Client: A tryptophan, the second of an adjacent pair, stands out on a strand of my target, a CHAP domain-containing protein from Cytophagales.

The target reads: MGVNKVIVAYAANKVGHRVGDGECWTLAETALKNAKAKTSNDIMGADGVNSDADYVWGTSVSLANLQAGDIVQFNYYTVHVDAADGSWWEETRGEPRHTAIVASVGANGKVVVYEQNVPDGGPVKKTTLYFKNTDSISVGGSWWFYRPIPK

My starting minibinder reads: QKYFEIKFPFRMRFGNKNGDELTFDPSHTIYVEPGSDDPEEIIEALIEEFEKNFDFPKSEAFRKLLKEFLEKR

Predicted structure:
């Protein structure tokens, strides 16, 4: 509860601005440091936080228990959207890795996140993502939700 | 001179019922010169330019999805 509120407030305050070097994981790491929560480096050690790592941001949580301020880690996460005429588009996040902060949790697997470097060099923004299928939206790949751990 | 761009934050794939596909990644940018400063006309110009560049069958359903995609960016 406590650190999550600070994490959300930090990310919300940075909308429209770039945090640190602008990489996706830097937003999460900086928000965690500001909230006095463990970073991925604190959890995994220095060798574990390279660009190829599946970062760990806290205690694993399910979609059902997801809260604002939790961290989402992606590996080839896909959102596929179908049109009625058989046309479609698909977006893949995390090639190989992407990180975002949960802003709010909606119904039916809808989750608003804060993220940066979307597109490359872009500032912090809010983005709506999906973690359950609907009639026209299919999700695939891998993702993990983490509850930050106070230091 | 105003240029507006479609940029792809991650790998994007687009396809149709005939099995045609296009793939773009963050290195791709489509530039467009809309004839107006009206936000809705800018979005429509971006959609029209996308459709021109990729020779996809035009459909109202897909056009609506693309518009929603562009408005979220």

How do they meet?

Consultant: That tryptophan is the target's Trp89. The binder's second strand pairs with the target strand carrying it, while the binder's second helix lies alongside. All structures and binding effects here are computed estimates that only experiments could confirm. Each trial puts one mutation into the reference, the best binder so far, and is compared with it.

Client: Is it true that p.Phe62Gln would leave binding unaffected?

Consultant: Yes, predicted binding is essentially unaffected. Phe62, in the binder's second helix, rests against target Ser87, whereas glutamine finds no lasting partner. The ring seems dispensable here, and the starting design remains the reference.

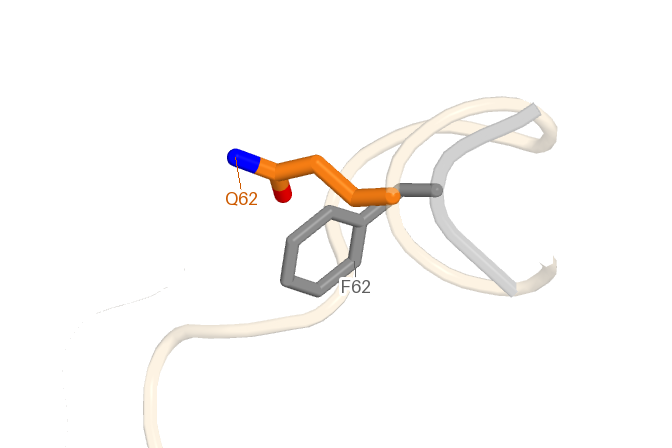
Position 62 in p.Phe62Gln, with the old binder overlaid on the new pose and no target residue near enough to draw; close-ups show old side chains gray, new ones orange and target residues blue. Throughout, dashed lines are the polar contacts of just the one model drawn; the text goes by what most predictions agree on, which may be fewer bonds.

Client: What happens when the binder carries p.Arg73Gln?

Consultant: Predicted binding deteriorates. Arg73, the binder's last residue, only grazes target Lys125, yet with glutamine the complex cannot be placed reliably. So faint a contact doesn't explain the loss. Arginine stays.

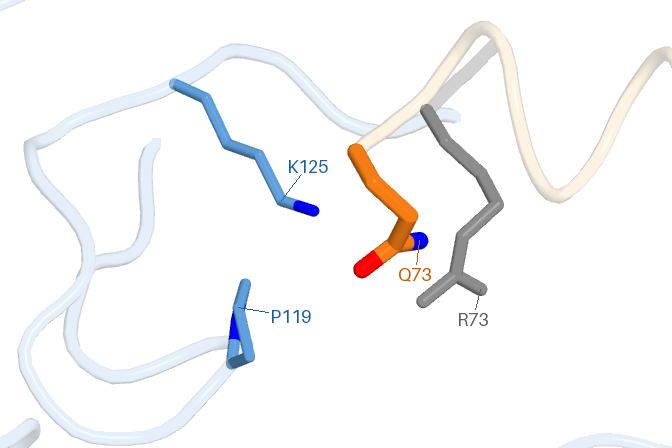
The p.Arg73Gln mutation with target Pro119 and Lys125.

Client: What's p.Gly15Val likely to do?

Consultant: Likely diminish binding a great deal. Gly15, in the binder's second strand, shares a backbone hydrogen bond with target Trp88. Valine leaves no dependable pose, perhaps because its branched side chain crowds a spot where the strands run close. Glycine is kept.

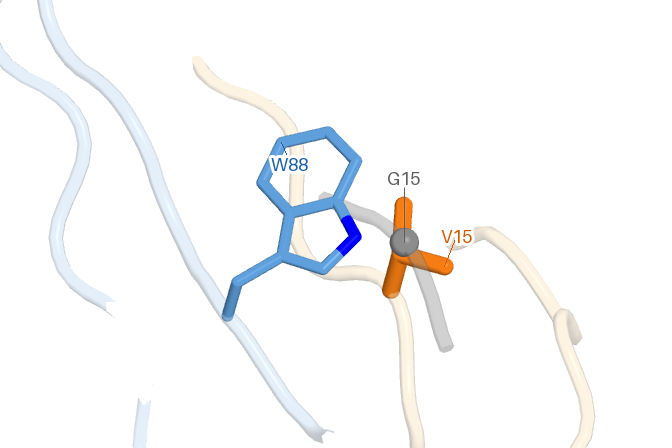
The p.Gly15Val mutation beside target Trp88.

Client: Is p.Phe10Trp predicted to strengthen or weaken binding?

Consultant: Predicted to weaken it. Phe10, in the binder loop leading into that strand, nestles among target Glu91, Thr92, Arg93, His98 and Val118. With tryptophan the arrangement becomes uncertain, so the larger ring may not fit. Phenylalanine remains.

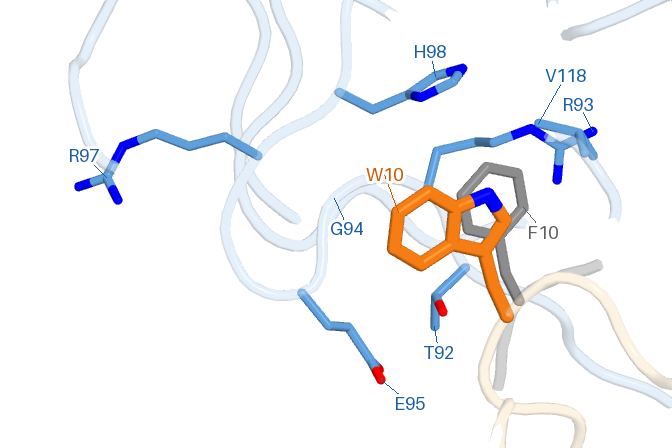
The p.Phe10Trp mutation among target Thr92, Arg93, His98 and Val118.

Client: Quick sanity check on p.Leu65Tyr: gain, loss, or wash?

Consultant: A predicted gain. Leu65, in the second helix, touches target Val81, Ala83 and Trp89. Tyrosine keeps only Trp89 of those but adds a hydrogen bond to target Glu91, suggesting that a ring with a polar tip suits this spot. Binder Ser59 gains a hydrogen bond to target Ser87 and binder Phe62 reaches Trp89, while binder Met12 loses Trp89 and Glu91. This becomes the reference.

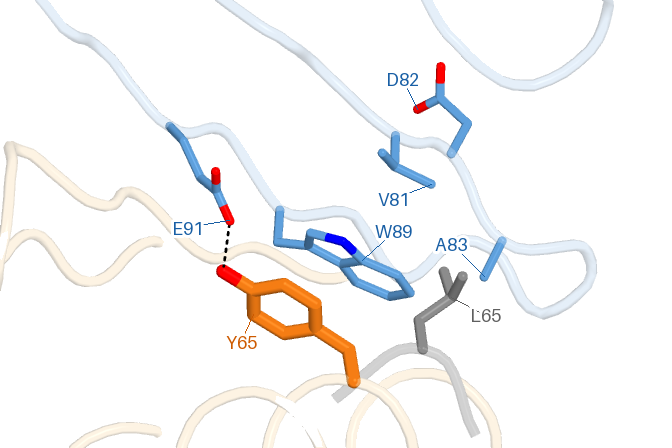
The p.Leu65Tyr mutation with target Val81, Ala83, Trp89 and Glu91.

Client: Does p.Arg13Tyr render the binder less effective?

Consultant: Yes, far less effective in the prediction. Arg13, in the second strand, lies against target Trp88 and holds target Glu90 through both a backbone hydrogen bond and a salt bridge. Tyrosine gives no trustworthy pose, plausibly because it cannot replace the charge pairing. We keep arginine.

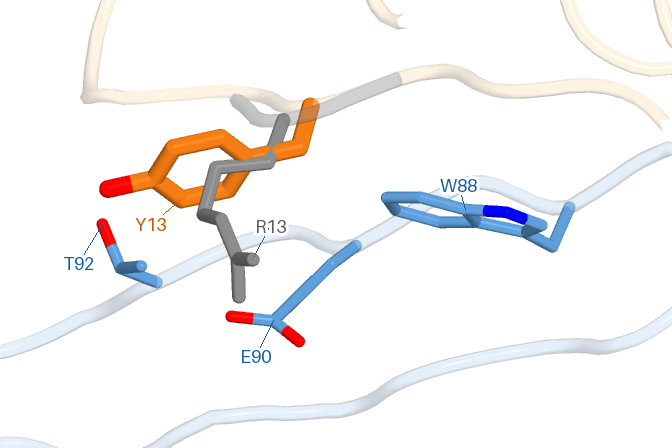
The p.Arg13Tyr mutation near target Trp88, Glu90 and Thr92.

Client: Would p.Arg11Gln leave binding unaffected?

Consultant: No, binding is expected to drop. Arg11, on the same strand, pairs its backbone with target Thr92 and forms a salt bridge with target Glu95. Neutral glutamine retains a hydrogen bond to Thr92 but loses Glu95, which probably accounts for the decline. The reference stands.

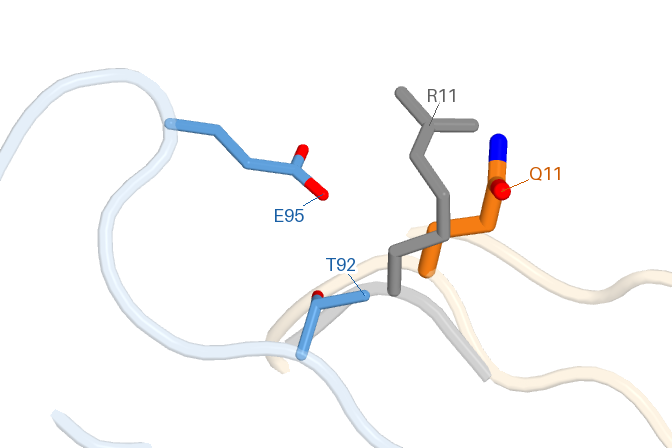
The p.Arg11Gln mutation with target Thr92 and Glu95.

Client: What happens to binding with p.Pro9Leu?

Consultant: Predicted binding deteriorates sharply. The binder's loop residue Pro9 sits against target Val118 and Pro119. Leucine is also hydrophobic, yet yields no settled complex. Proline's rigid ring may be shaping the loop, and it stays.

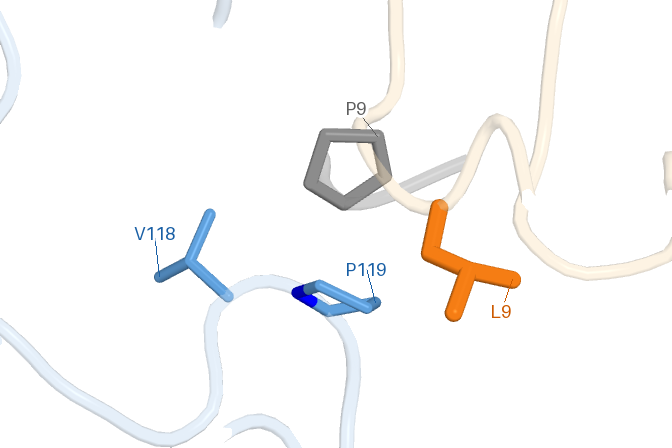
The p.Pro9Leu mutation beside target Val118 and Pro119.

Client: What's p.Ala61Phe likely to do?

Consultant: Likely enhance binding. Ala61, in the second helix, only brushes target Ala83 and Trp89. Phenylalanine spreads across target Val81, Asp82, Ala83, Ser87, Trp88 and Trp89, apparently covering a largely nonpolar surface that alanine leaves open. Binder Phe62 shifts from Trp89 to Ser87, and binder Ser59 loses its bond to Ser87. Phe61 joins Tyr65 in the reference.

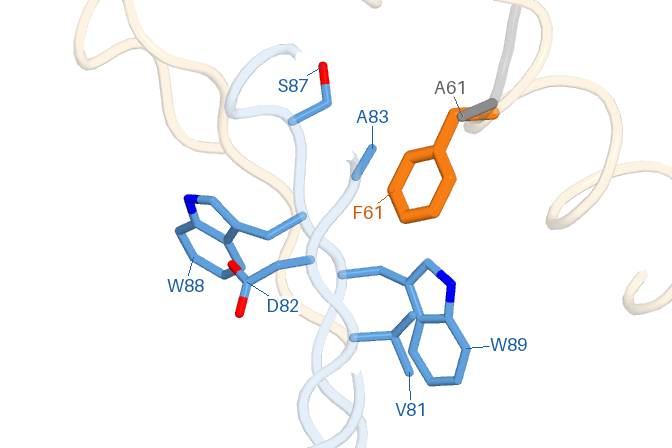
The p.Ala61Phe mutation among target Val81, Ala83, Ser87, Trp88 and Trp89.

Client: Should p.Phe10Ala strengthen or weaken binding?

Consultant: It is predicted to weaken it. Phe10 now contacts target Glu91, Arg93 and Val118, while alanine scarcely reaches Thr92 and Arg93. Binder Pro9 also loses target Pro119. Binder Met12 picks up target Trp89, Glu90 and Glu91, but that seemingly cannot replace the ring. Alanine is set aside.

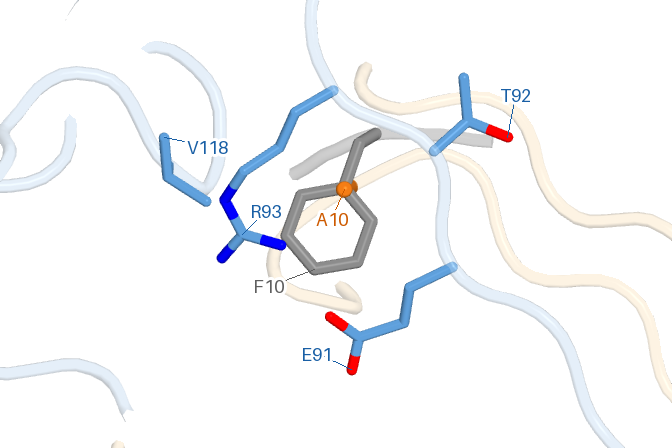
The p.Phe10Ala mutation with target Glu91, Thr92, Arg93 and Val118.

Client: Is p.Arg11Ser a gain, a loss, or a wash?

Consultant: A large predicted loss. Arginine's links to target Thr92 and Glu95 give way to an uncertain pose. Serine lacks the charge, as glutamine does, and is shorter too, which may explain its steeper fall. Arg11 stays.

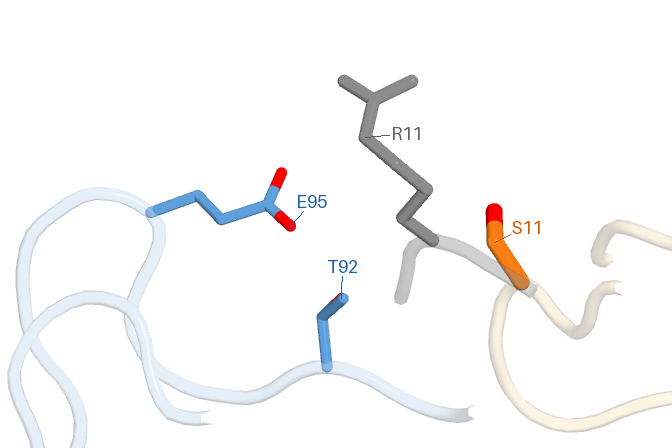
The p.Arg11Ser mutation near target Thr92 and Glu95.

Client: Does p.Phe62Gln make the current reference less effective?

Consultant: No, it is predicted to be more effective. Glutamine keeps phenylalanine's contact with target Ser87 and adds a hydrogen bond to the backbone of target Trp88. Binder Ser59 regains its bond to Ser87, though binder Phe10 loses target Val118. This mutation makes no real difference in the starting design, so Phe61 and Tyr65 may now position the amide usefully. Gln62 is carried forward.

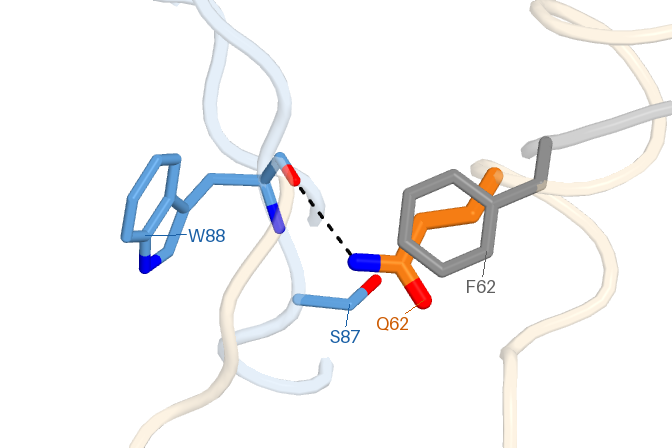
The p.Phe62Gln mutation with target Ser87 and Trp88.

Client: Is it true that p.Tyr65Glu would leave binding unaffected?

Consultant: No, predicted binding falls steeply. Glutamate still touches target Trp89 but loses tyrosine's contact and hydrogen bond with target Glu91, whose like charge may repel it. Binder Phe10 and Lys17 gain contact with target Val118 and Gly86 respectively, while binder Phe61 loses target Asp82. Tyrosine is retained.

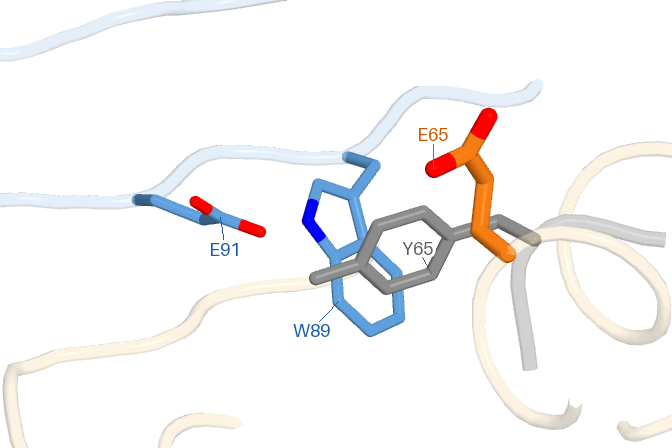
The p.Tyr65Glu mutation beside target Trp89 and Glu91.

Client: What happens when the binder carries p.Tyr65Ala?

Consultant: Binding probably deteriorates severely, and no reliable complex emerges. A methyl group can presumably neither cover target Trp89 nor bond with target Glu91 as tyrosine does. The reference is unchanged.

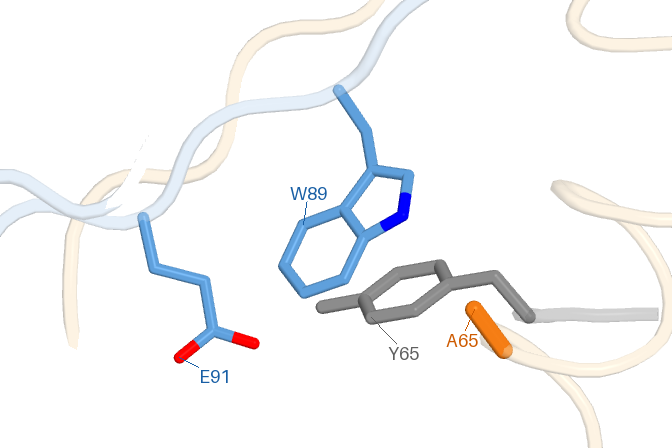
The p.Tyr65Ala mutation with target Trp89 and Glu91.

Client: What's p.Pro9Tyr likely to do?

Consultant: Likely diminish binding greatly. Proline's fit against target Val118 and Pro119 is replaced by a doubtful pose. With both leucine and tyrosine faring badly, this position seems to need proline's compactness or stiffness, so we keep it.

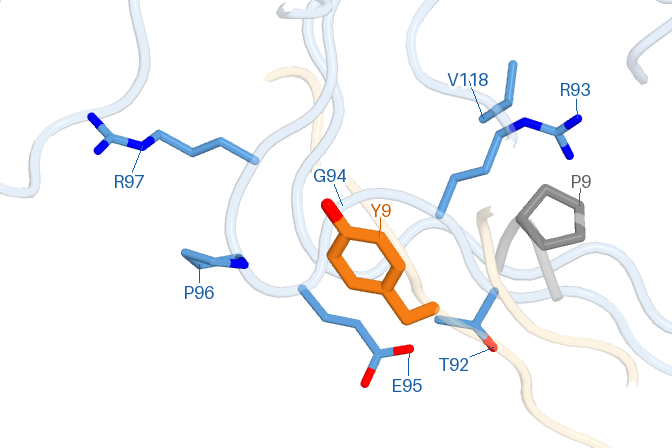
The p.Pro9Tyr variant overlaid on the earlier design's pose, near target Arg93, Glu95, Pro96 and Val118.

Client: Is p.Tyr65Arg predicted to strengthen or weaken binding?

Consultant: Predicted to weaken it greatly. Arginine keeps contact with target Trp89 and trades tyrosine's hydrogen bond to target Glu91 for a salt bridge. Binder Phe10 and Lys17 again pick up target Val118 and Gly86. Since either charge fares badly at position 65, the neutral aromatic ring probably matters. Tyr65 remains.

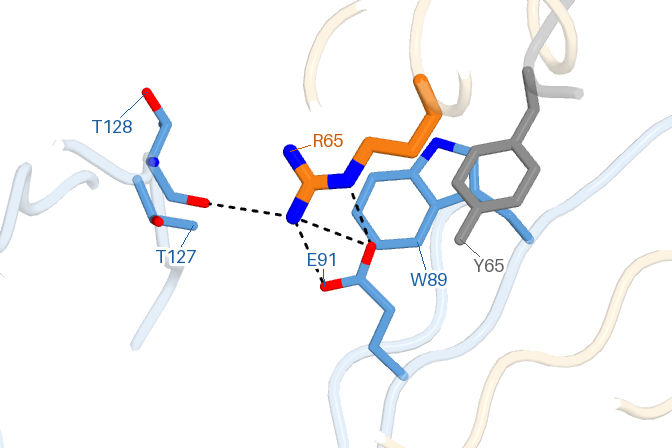
The p.Tyr65Arg mutation with target Trp89, Glu91, Thr127 and Thr128.

Client: Quick check on p.Phe10Arg: gain, loss, or wash?

Consultant: A heavy predicted loss. Phenylalanine lies against target Glu91 and Arg93; arginine keeps Arg93, drops Glu91 and forms a salt bridge with target Asp120. Binder Lys17 gains target Gly86, and binder Phe61 loses target Asp82. A flexible, charged chain appears a poor substitute for the ring, so Phe10 stays.

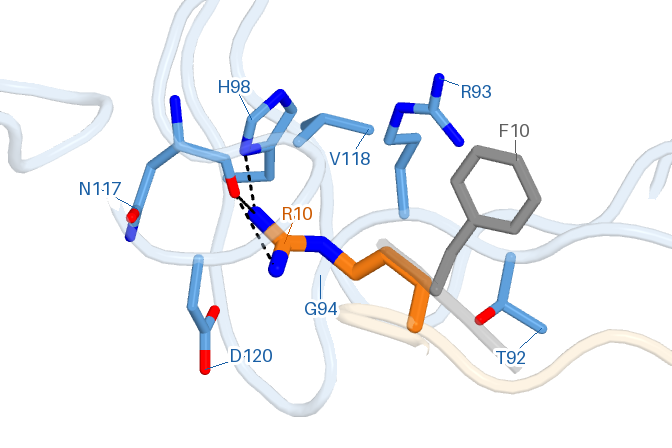
The p.Phe10Arg mutation near target Arg93, Val118 and Asp120.

Client: Does p.Glu71Leu render the binder less effective?

Consultant: No, more effective by prediction. Neither glutamate nor leucine at this position, late in the second helix, has a persistent target contact. Elsewhere, binder Phe10 regains target Val118, binder Asn16 and Phe61 meet target Ser87, and Phe61 loses target Asp82. Leucine might steady the binder's fold, but the contacts don't establish a cause. It enters the reference.

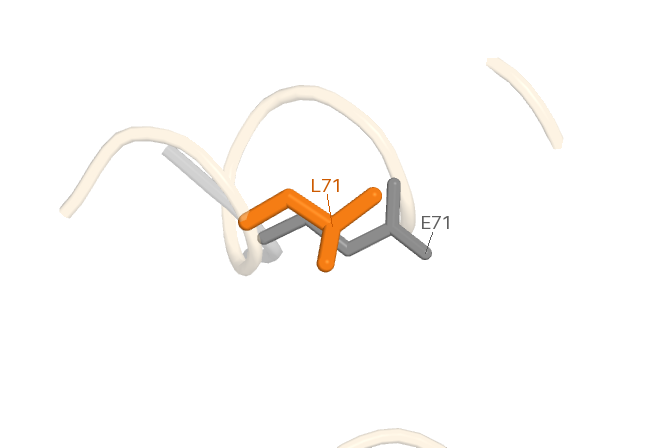
The p.Glu71Leu mutation, with no target residue near enough to draw.

Client: Would p.Phe10Ser leave binding unaffected?

Consultant: No, modelled binding drops a long way. Serine hydrogen-bonds to target Arg93 and the backbone of target Thr92, but gives up the ring's packing against Glu91, Arg93 and Val118. Binder Lys7 and Arg11 gain contact with target Pro119 and Thr92, while binder Asn16 loses target Ser87. Polar bonds apparently cannot replace a well-fitted ring here. Phenylalanine is kept.

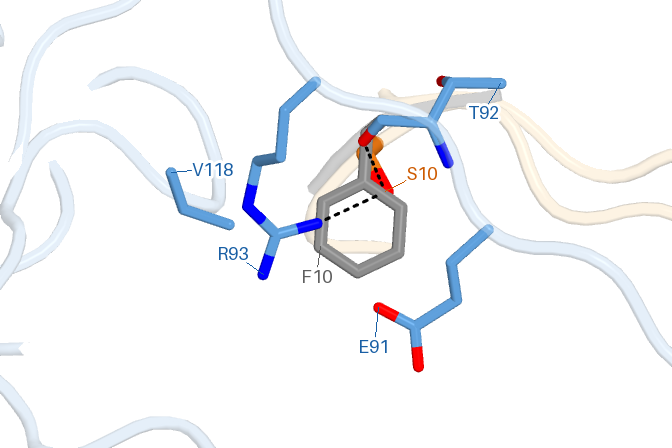
The p.Phe10Ser mutation with target Glu91, Thr92, Arg93 and Val118.

Client: Which design comes out best overall?

Consultant: The one combining p.Ala61Phe, p.Phe62Gln, p.Leu65Tyr and p.Glu71Leu. It is predicted to bind far better than the start, with a confidently modelled interface.

Its sequence is: QKYFEIKFPFRMRFGNKNGDELTFDPSHTIYVEPGSDDPEEIIEALIEEFEKNFDFPKSEFQRKYLKEFLLKR

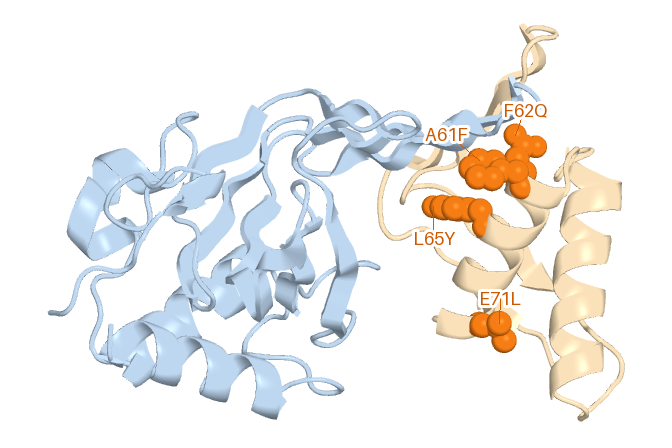
The whole final complex, target pale blue and binder pale orange, with side chains that differ from the start as orange spheres.

Client: So what does this target want from a binder?

Consultant: The predictions favor a strand whose backbone pairs with target Trp88, Glu90 and Thr92. Along it, they favor arginines at binder positions 11 and 13, facing target Glu95 and Glu90, and glycine at 15. The preceding loop does best with Pro9 against target Val118 and Pro119, and Phe10 against target Glu91, Arg93 and Val118.

On the helix, they favor aromatic cover for target Trp89: phenylalanine at 61, and tyrosine at 65, which also bonds to target Glu91. With those present, glutamine at 62 helps, reaching the backbone of target Trp88. Leu71 and Arg73 are preferred for reasons the contacts leave unclear.

They argue against added bulk at binder positions 9 and 15, neutral replacements for the strand's arginines, and small or charged residues at 10 and 65, with even tryptophan faring worse at 10. Above all, they discourage trading a well-fitted ring for a new salt bridge or hydrogen bond.